The target was a GST N-terminal domain-containing protein from a Polyangiaceae bacterium.

Target sequence: MACPKMADCPLFPLFGTQAFLRVWQINYCESGYERCVRYELAAEGCHVAPTVLPNGKHLPMVQGPRKG

Starting minibinder sequence: SSSDEEAREIWETVLEAAEKLIEIVDRADLSEEKRRRLRERAERLVRDVKDKRDTRDKAELLRLGTDVTDMYVDVLEAAAS

Computed backbone of the complex, before any changes:
């Protein structure tokens, strides 16, 4: 049931609020991990950016300095 | 009993996350219009989670968790735009 990649998932350190991380883990990583977009892309041999969420969206917090 | 404990732990985690949404909305770099709409949505989520305080239905809790995680991303996207 648990995702085999869970221990090494690079998404997890990006969360500043552990409650949100735990909810993502409960919803995807510990149950039905095959639905996780990160897992699907990795299974296809694709590179998966650390910011990709299990639902396919990106954490927008990883953006560079603003430039005019 | 172990299953009941698991459901309570999931509920507590989802509630904690939902309550944090309000804090995040209040701190985020948002227009006042976006902040008002997002806060209202977060408050509704907190009420929905609290209404399920005694549920043993894990599927229901997971659906609420999905709503919370969806909103978390929506708030972050709104703050980044």
């Amino acid at each position: 049931m648990a995702c085999p990649k869970m221990a090494d998932c690079p998404l997890f350190p990006l969360f500043g609020t552990q409650a949100f991380l735990r909810v993502w883990q409960i919803n995807y990583c510990e149950s039905g991990y095959e639905r996780c977009v990160r897992y699907e892309l990795a299974a296809e041999g694709c590179h998966v950016a650390p910011t990709v969420l299990p639902n396919g969206k990106h954490l927008p917090m990883v953006q560079g300095p603003r430039k005019g | 009993s172990s299953s009941d404990e698991e459901a309570r732990e999931i509920w507590e985690t989802v509630l904690e996350a939902a309550e944090k949404l309000i804090e995040i909305v209040d701190r985020a770099d948002l227009s006042e219009e976006k902040r008002r709409r997002l806060r209202e949505r977060a408050e509704r989520l907190v009420r929905d989670v609290k209404d399920k305080r005694d549920t043993r239905d894990k599927a229901e809790l997971l659906r609420l968790g999905t709503d919370v995680t969806d909103m978390y991303v929506d708030v972050l996207e709104a703050a980044a735009s």

All structures and outcomes described here were computed, and none came from a binding measurement.

The first variant changed lysine 20 to alanine in the binder's first helix, where the lysine had rested against the target's Thr17 and Phe20. The swap was predicted to be harmless, with no gain either. Ala20 kept the contact with the target's Phe20 and lost the one with Thr17, suggesting that the long, charged side chain added little. The starting design remained the parent sequence, the running best on which each variant was built.

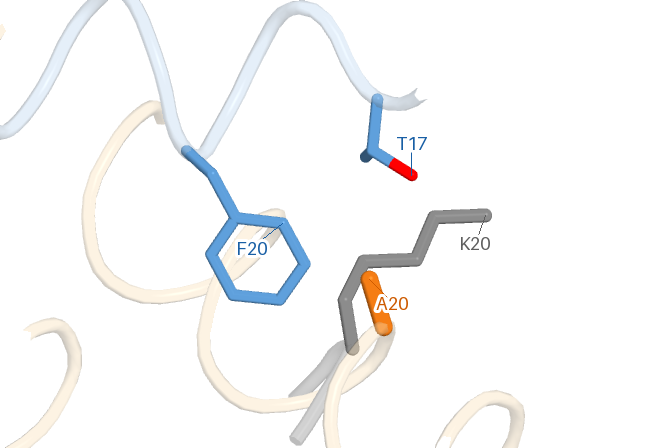
Lysine 20 to alanine beside target Thr17 and Phe20, with the old side chain in gray, the new one in orange and target residues in blue. Dashes in these pictures mark polar contacts in a single prediction; the discussion ignores those that don't recur across predictions.

The next variant combined serine 2 to proline with serine 3 to proline at the start of the first helix, where neither serine had a lasting contact with the target. The pair was computed to be neutral and was not kept. The prolines also stayed off the interface. Proline disrupts the middle of a helix but is often tolerated in its first turn, which may explain the indifference.

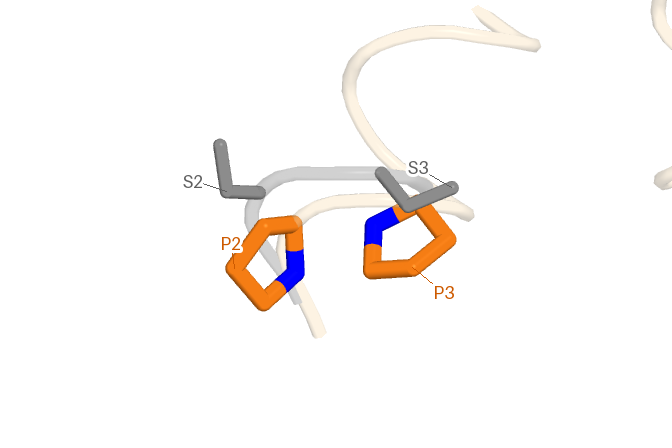
Serine 2 to proline and serine 3 to proline, with the old binder laid onto the new pose and no target residue near enough to draw.

Isoleucine 10 to valine shortened a first-helix side chain that lay against the target's Ile26. The modelled interface neither improved nor deteriorated, and the parent sequence stood. Val10 still reached Ile26, so the smaller branched side chain apparently sufficed for this hydrophobic contact.

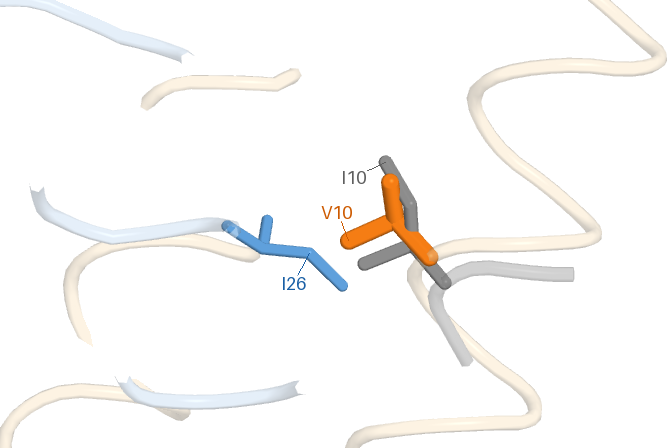
Isoleucine 10 to valine next to target Ile26.

In the third helix, aspartate 70 to asparagine removed the charge from a residue that only grazed the target's Asn55. This variant was expected to bind about as well as the parent sequence and was set aside. Asn70 did form a hydrogen bond with Asn55, but such a bond may gain little when it replaces hydrogen bonds to water.

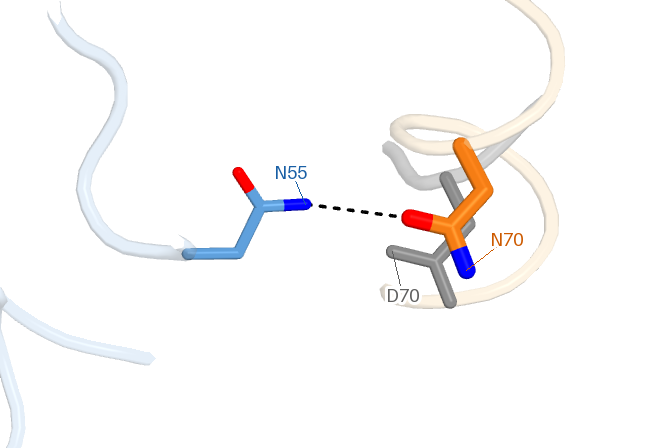
Aspartate 70 to asparagine next to target Asn55.

Isoleucine 10 to methionine and alanine 17 to leucine were then tried together in the first helix. Ile10 had touched the target's Ile26, while Ala17 had nestled against its Ala19 and Phe20. The variant was expected to be a much weaker binder and was dropped. It could not be placed reliably on the target, so its new contacts were unknown. Leucine may have been too large for the space around Ala17, although the methionine could have shared the blame.

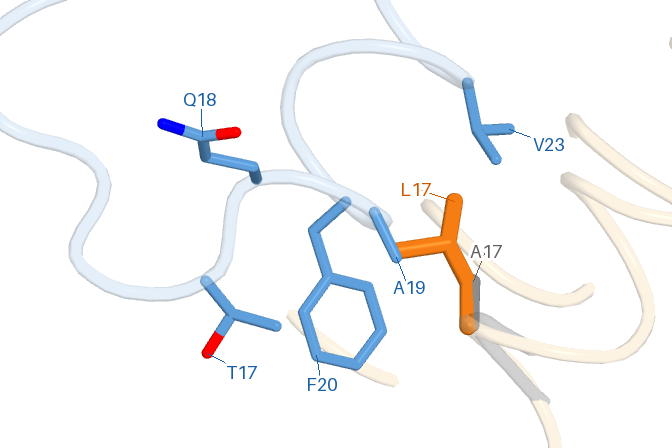
Alanine 17 to leucine, with the variant laid onto the earlier design's pose, among target Thr17, Gln18, Ala19, Phe20 and Val23.

Leucine 62 to tyrosine put an aromatic ring at a third-helix position that had leaned on the target's Ile26 and Asn27. The swap was predicted to be harmless but brought no advantage, so leucine stayed. Tyr62 remained against Ile26 and made a backbone hydrogen bond with Asn27. The site seemed to accept a larger residue that still offered Ile26 a nonpolar surface.

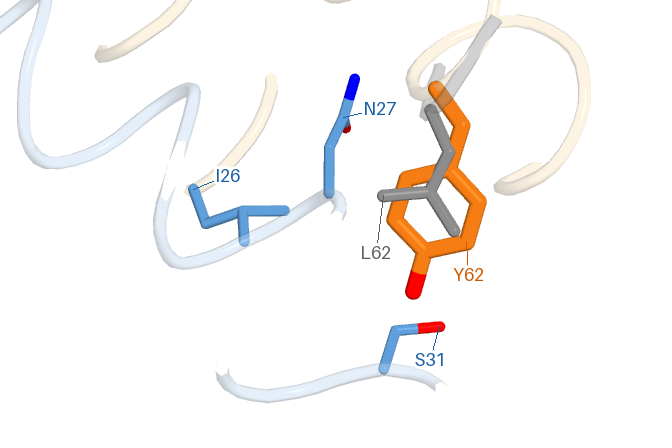
Leucine 62 to tyrosine with target Ile26, Asn27 and Ser31.

Glutamate 12 to arginine reversed a charge on the first helix, at a position with no consistent target contact. Predicted binding was essentially unchanged, and the swap was not adopted. Arg12 found no partner on the target either, which probably explained why the sign of the charge mattered so little.

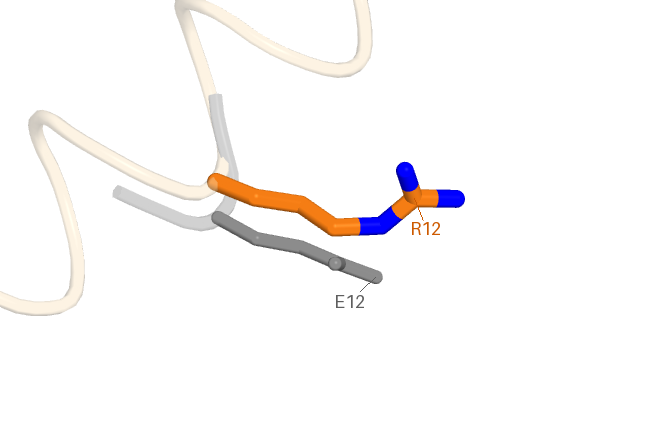
Glutamate 12 to arginine, with no target residue close enough to show.

Alanine 17 to tyrosine, made alone, replaced the methyl group that sat against the target's Ala19 and Phe20. It was computed to be strongly unfavorable, and alanine was retained. No dependable bound arrangement emerged. Here the loss could be assigned to position 17 itself, and the likeliest reading was that the helix lay too close to the target to accommodate a ring.

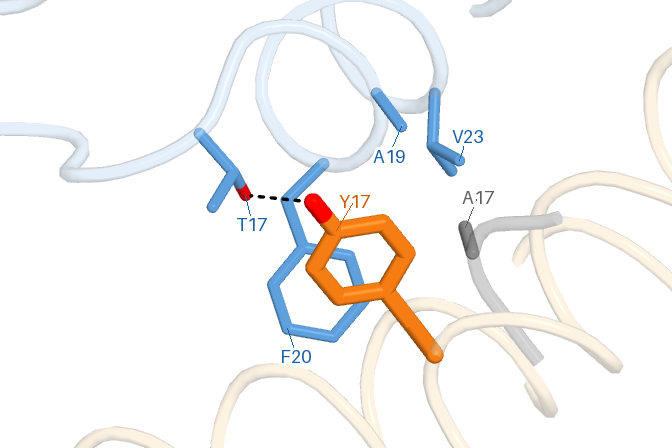
Alanine 17 to tyrosine among target Thr17, Ala19, Phe20 and Val23.

Another variant paired threonine 13 to tyrosine with alanine 17 to isoleucine, one helical turn apart. Thr13 had contacted the target's Arg22 and Ile26, and Ala17 its Ala19 and Phe20. The combination was predicted to be harmful and was discarded. Its position on the target was uncertain, and the two swaps could not be separated. Still, every variant that enlarged Ala17 had lost ground, consistent with crowding there.

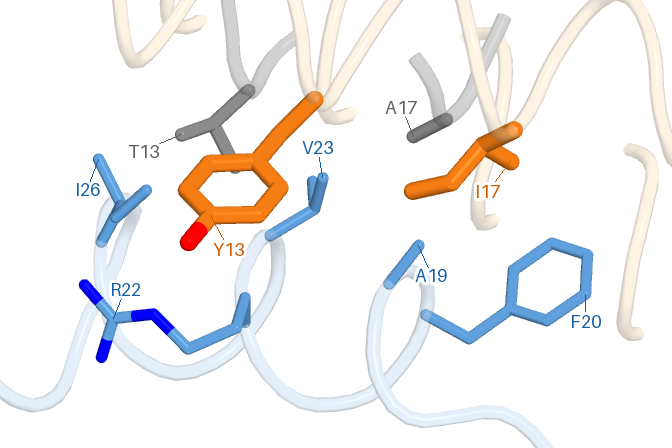
Threonine 13 to tyrosine and alanine 17 to isoleucine with target Ala19, Phe20, Arg22, Val23 and Ile26.

Threonine 69 to valine and tyrosine 72 to histidine came together in the third helix. Thr69 had sat against the target's Val23 and Trp24, and Tyr72 against its Phe15 and Phe20. The modelled interface improved greatly, and this variant became the parent sequence.

Val69 touched the same residues as the threonine had, while His72 kept Phe20 but lacked the Phe15 contact in this model. The contacts alone therefore did not explain the gain. Valine has nearly the shape of threonine, with a methyl in place of the hydroxyl, and may have avoided the cost of burying a polar group against nonpolar side chains. The smaller histidine ring may also have fitted more easily. Neither swap was tried alone, so the credit belonged to the pair.

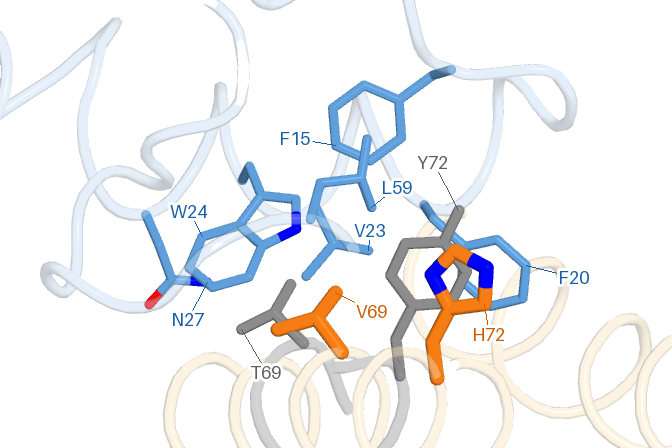
Threonine 69 to valine and tyrosine 72 to histidine with target Phe15, Phe20, Val23, Trp24, Asn27 and Leu59.

Threonine 66 to methionine followed on the same helix. Thr66 had formed a hydrogen bond with the target's Asn27 in the starting design, but only brushed it in the current parent sequence. The swap was predicted to be helpful and was carried forward with Val69 and His72. Met66 lay against the target's Trp24, Asn27 and Tyr28, and the binder's Val69 gained a contact with Phe20. The long, flexible, nonpolar side chain probably covered aromatic surface that threonine was too short to reach.

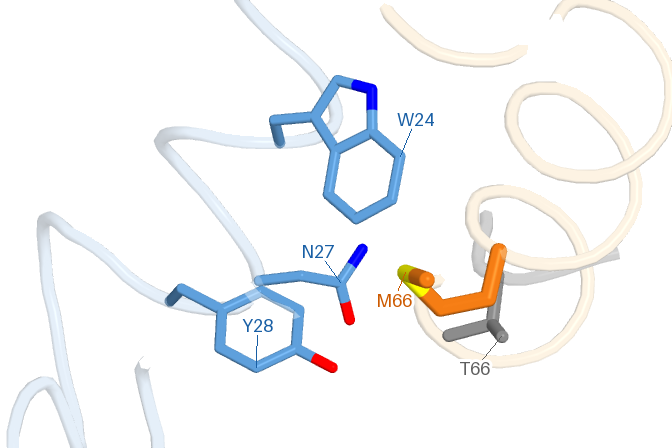
Threonine 66 to methionine with target Trp24, Asn27 and Tyr28.

Glutamate 16 to tyrosine in the first helix was combined with leucine 62 to aspartate in the third. Glu16 had touched the target's Ala19, and Leu62 its Ile26 and Asn27. The modelled interface deteriorated, and neither swap was kept. Tyr16 still met Ala19, but Asp62 lost Ile26 and scarcely reached Asn27, while the binder's Lys20 parted from the target's Thr17. Since tyrosine had been tolerated at position 62, a short, charged residue beside Ile26 was a plausible cause, though an effect of Tyr16 could not be excluded.

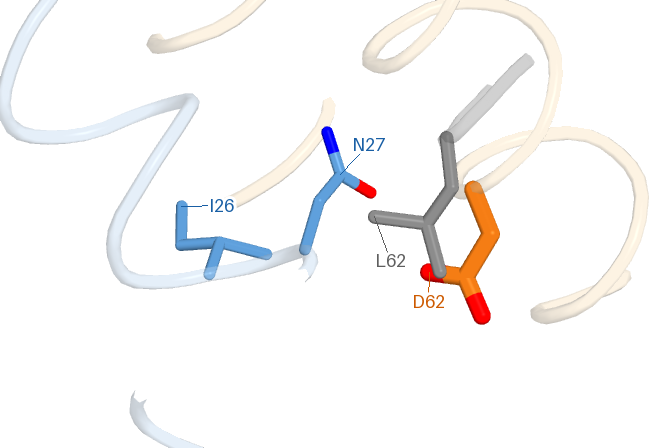
Leucine 62 to aspartate with target Ile26 and Asn27.

Aspartate 29 to glutamine was tried alongside valine 73 to tryptophan. Asp29 lay in a binder loop with no stable target contact, whereas Val73, in the third helix, rested on the target's Pro60. The variant was expected to be a far weaker binder, leaving the parent sequence in place. Gln29 stayed off the interface, and Trp73 touched the target's Leu59 as well as Pro60. That added contact did not account for the loss. The bulky indole may have disturbed the fit of the helix, but its effect was not isolated.

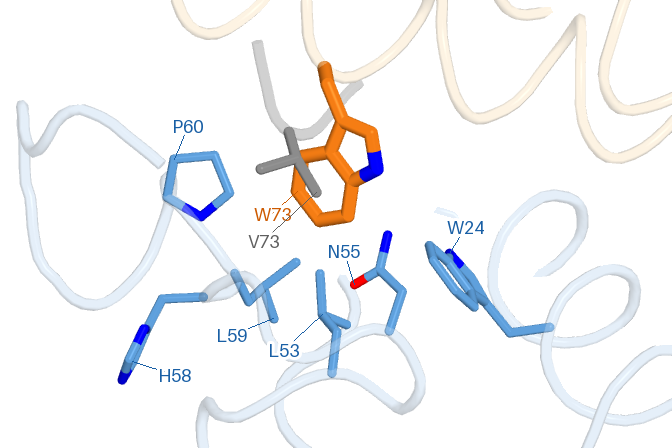
Valine 73 to tryptophan among target Trp24, Leu53, Asn55, His58, Leu59 and Pro60.

Arginine 47 to lysine altered a second-helix residue that made no regular contact with the target. It was computed to be neutral and was not retained. Lys47 preserved the positive charge and likewise had no target partner, so the interface presumably saw little difference.

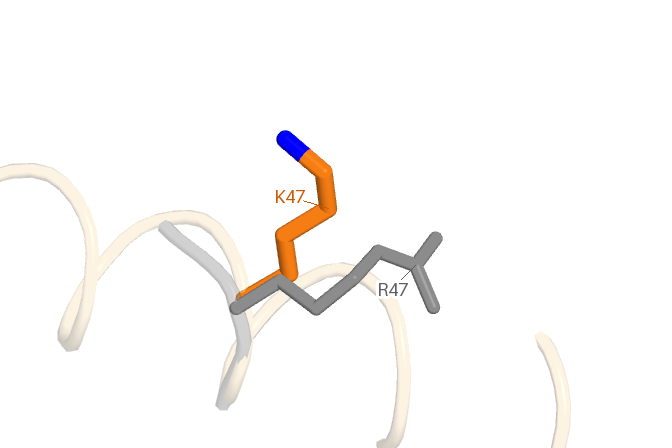
Arginine 47 to lysine, with no target residue within drawing distance.

Isoleucine 10 to valine was tried again, now in the parent sequence carrying the third-helix swaps, where Ile10 still met the target's Ile26. Once more it was predicted to be harmless without helping, and isoleucine stayed. Val10 held the Ile26 contact, suggesting that the extra carbon was dispensable in both backgrounds.

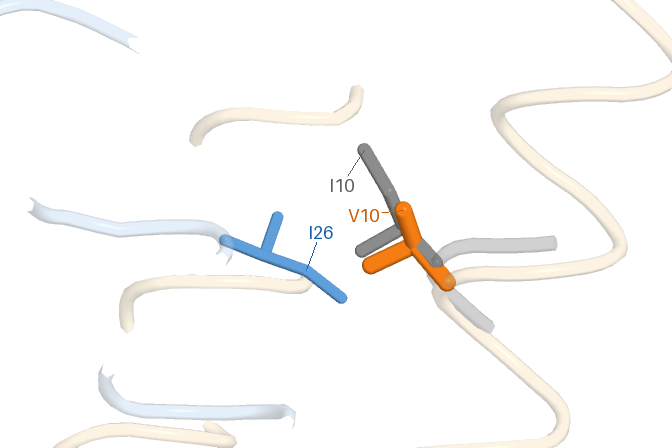
Isoleucine 10 to valine beside target Ile26.

Arginine 27 to lysine exchanged one positive residue for another late in the binder's first helix, where the arginine had no persistent target contact. Expected binding stayed about level, and the parent sequence was unchanged. Lys27 formed no lasting contact either, as seemed reasonable for a conservative swap outside the binding surface.

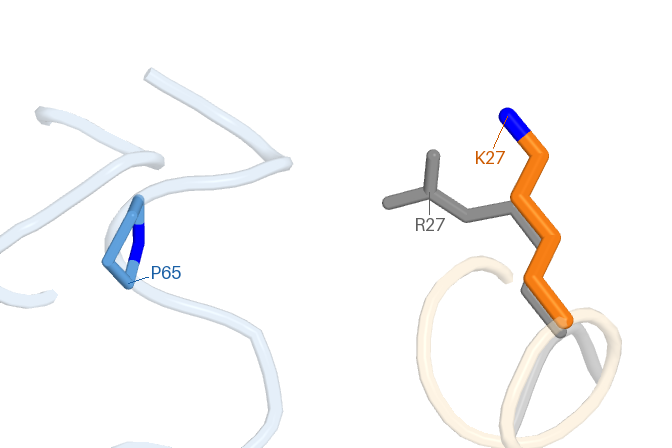
Arginine 27 to lysine with target Pro65.

The best design overall carried threonine 66 to methionine, threonine 69 to valine and tyrosine 72 to histidine. It was expected to be a much stronger binder than the starting design, and its interface was predicted with confidence.

Final sequence: SSSDEEAREIWETVLEAAEKLIEIVDRADLSEEKRRRLRERAERLVRDVKDKRDTRDKAELLRLGMDVVDMHVDVLEAAAS

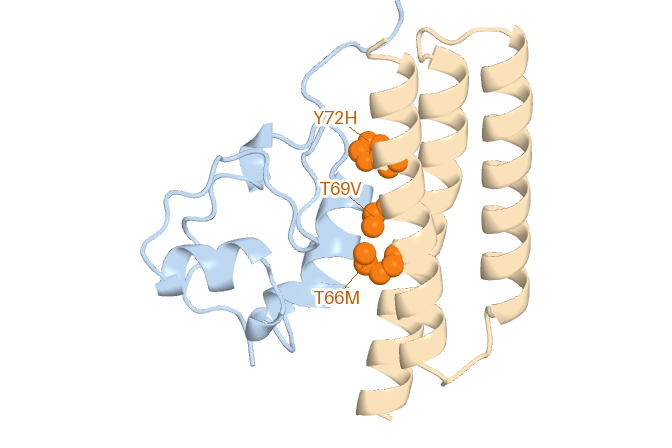
The whole final complex, with the target in pale blue, the binder in pale orange and the side chains that differ from the start as orange spheres.

Taken together, the predictions favored a largely nonpolar binder surface over the target's Phe20, Val23, Trp24, Ile26 and Tyr28. Phe20 was central, surrounded by the binder's Ala17, Lys20, Leu21 and Ile24 from the first helix and Val68, Val69 and His72 from the third. The models preferred a long, flexible methionine at position 66, and valine at 69 together with histidine at 72, which in the final complex also touched the target's Phe15. The target's Ile26 was served about equally by isoleucine or valine at binder position 10, and by leucine or tyrosine at 62. The binder's Thr13 lay against the target's Arg22 and Ile26, and its Val73 and Leu76 covered Pro60.

The predictions argued most clearly for keeping binder position 17 small. Less certainly, because the swaps came in pairs, they argued against aspartate at 62 and tryptophan at 73. Polar contacts appeared to offer little: a new hydrogen bond to the target's Asn55 brought no computed gain, and the starting salt bridge between binder Asp74 and target Lys57 was absent from the final model. Variants that changed only residues away from the interface left predicted binding about where it was.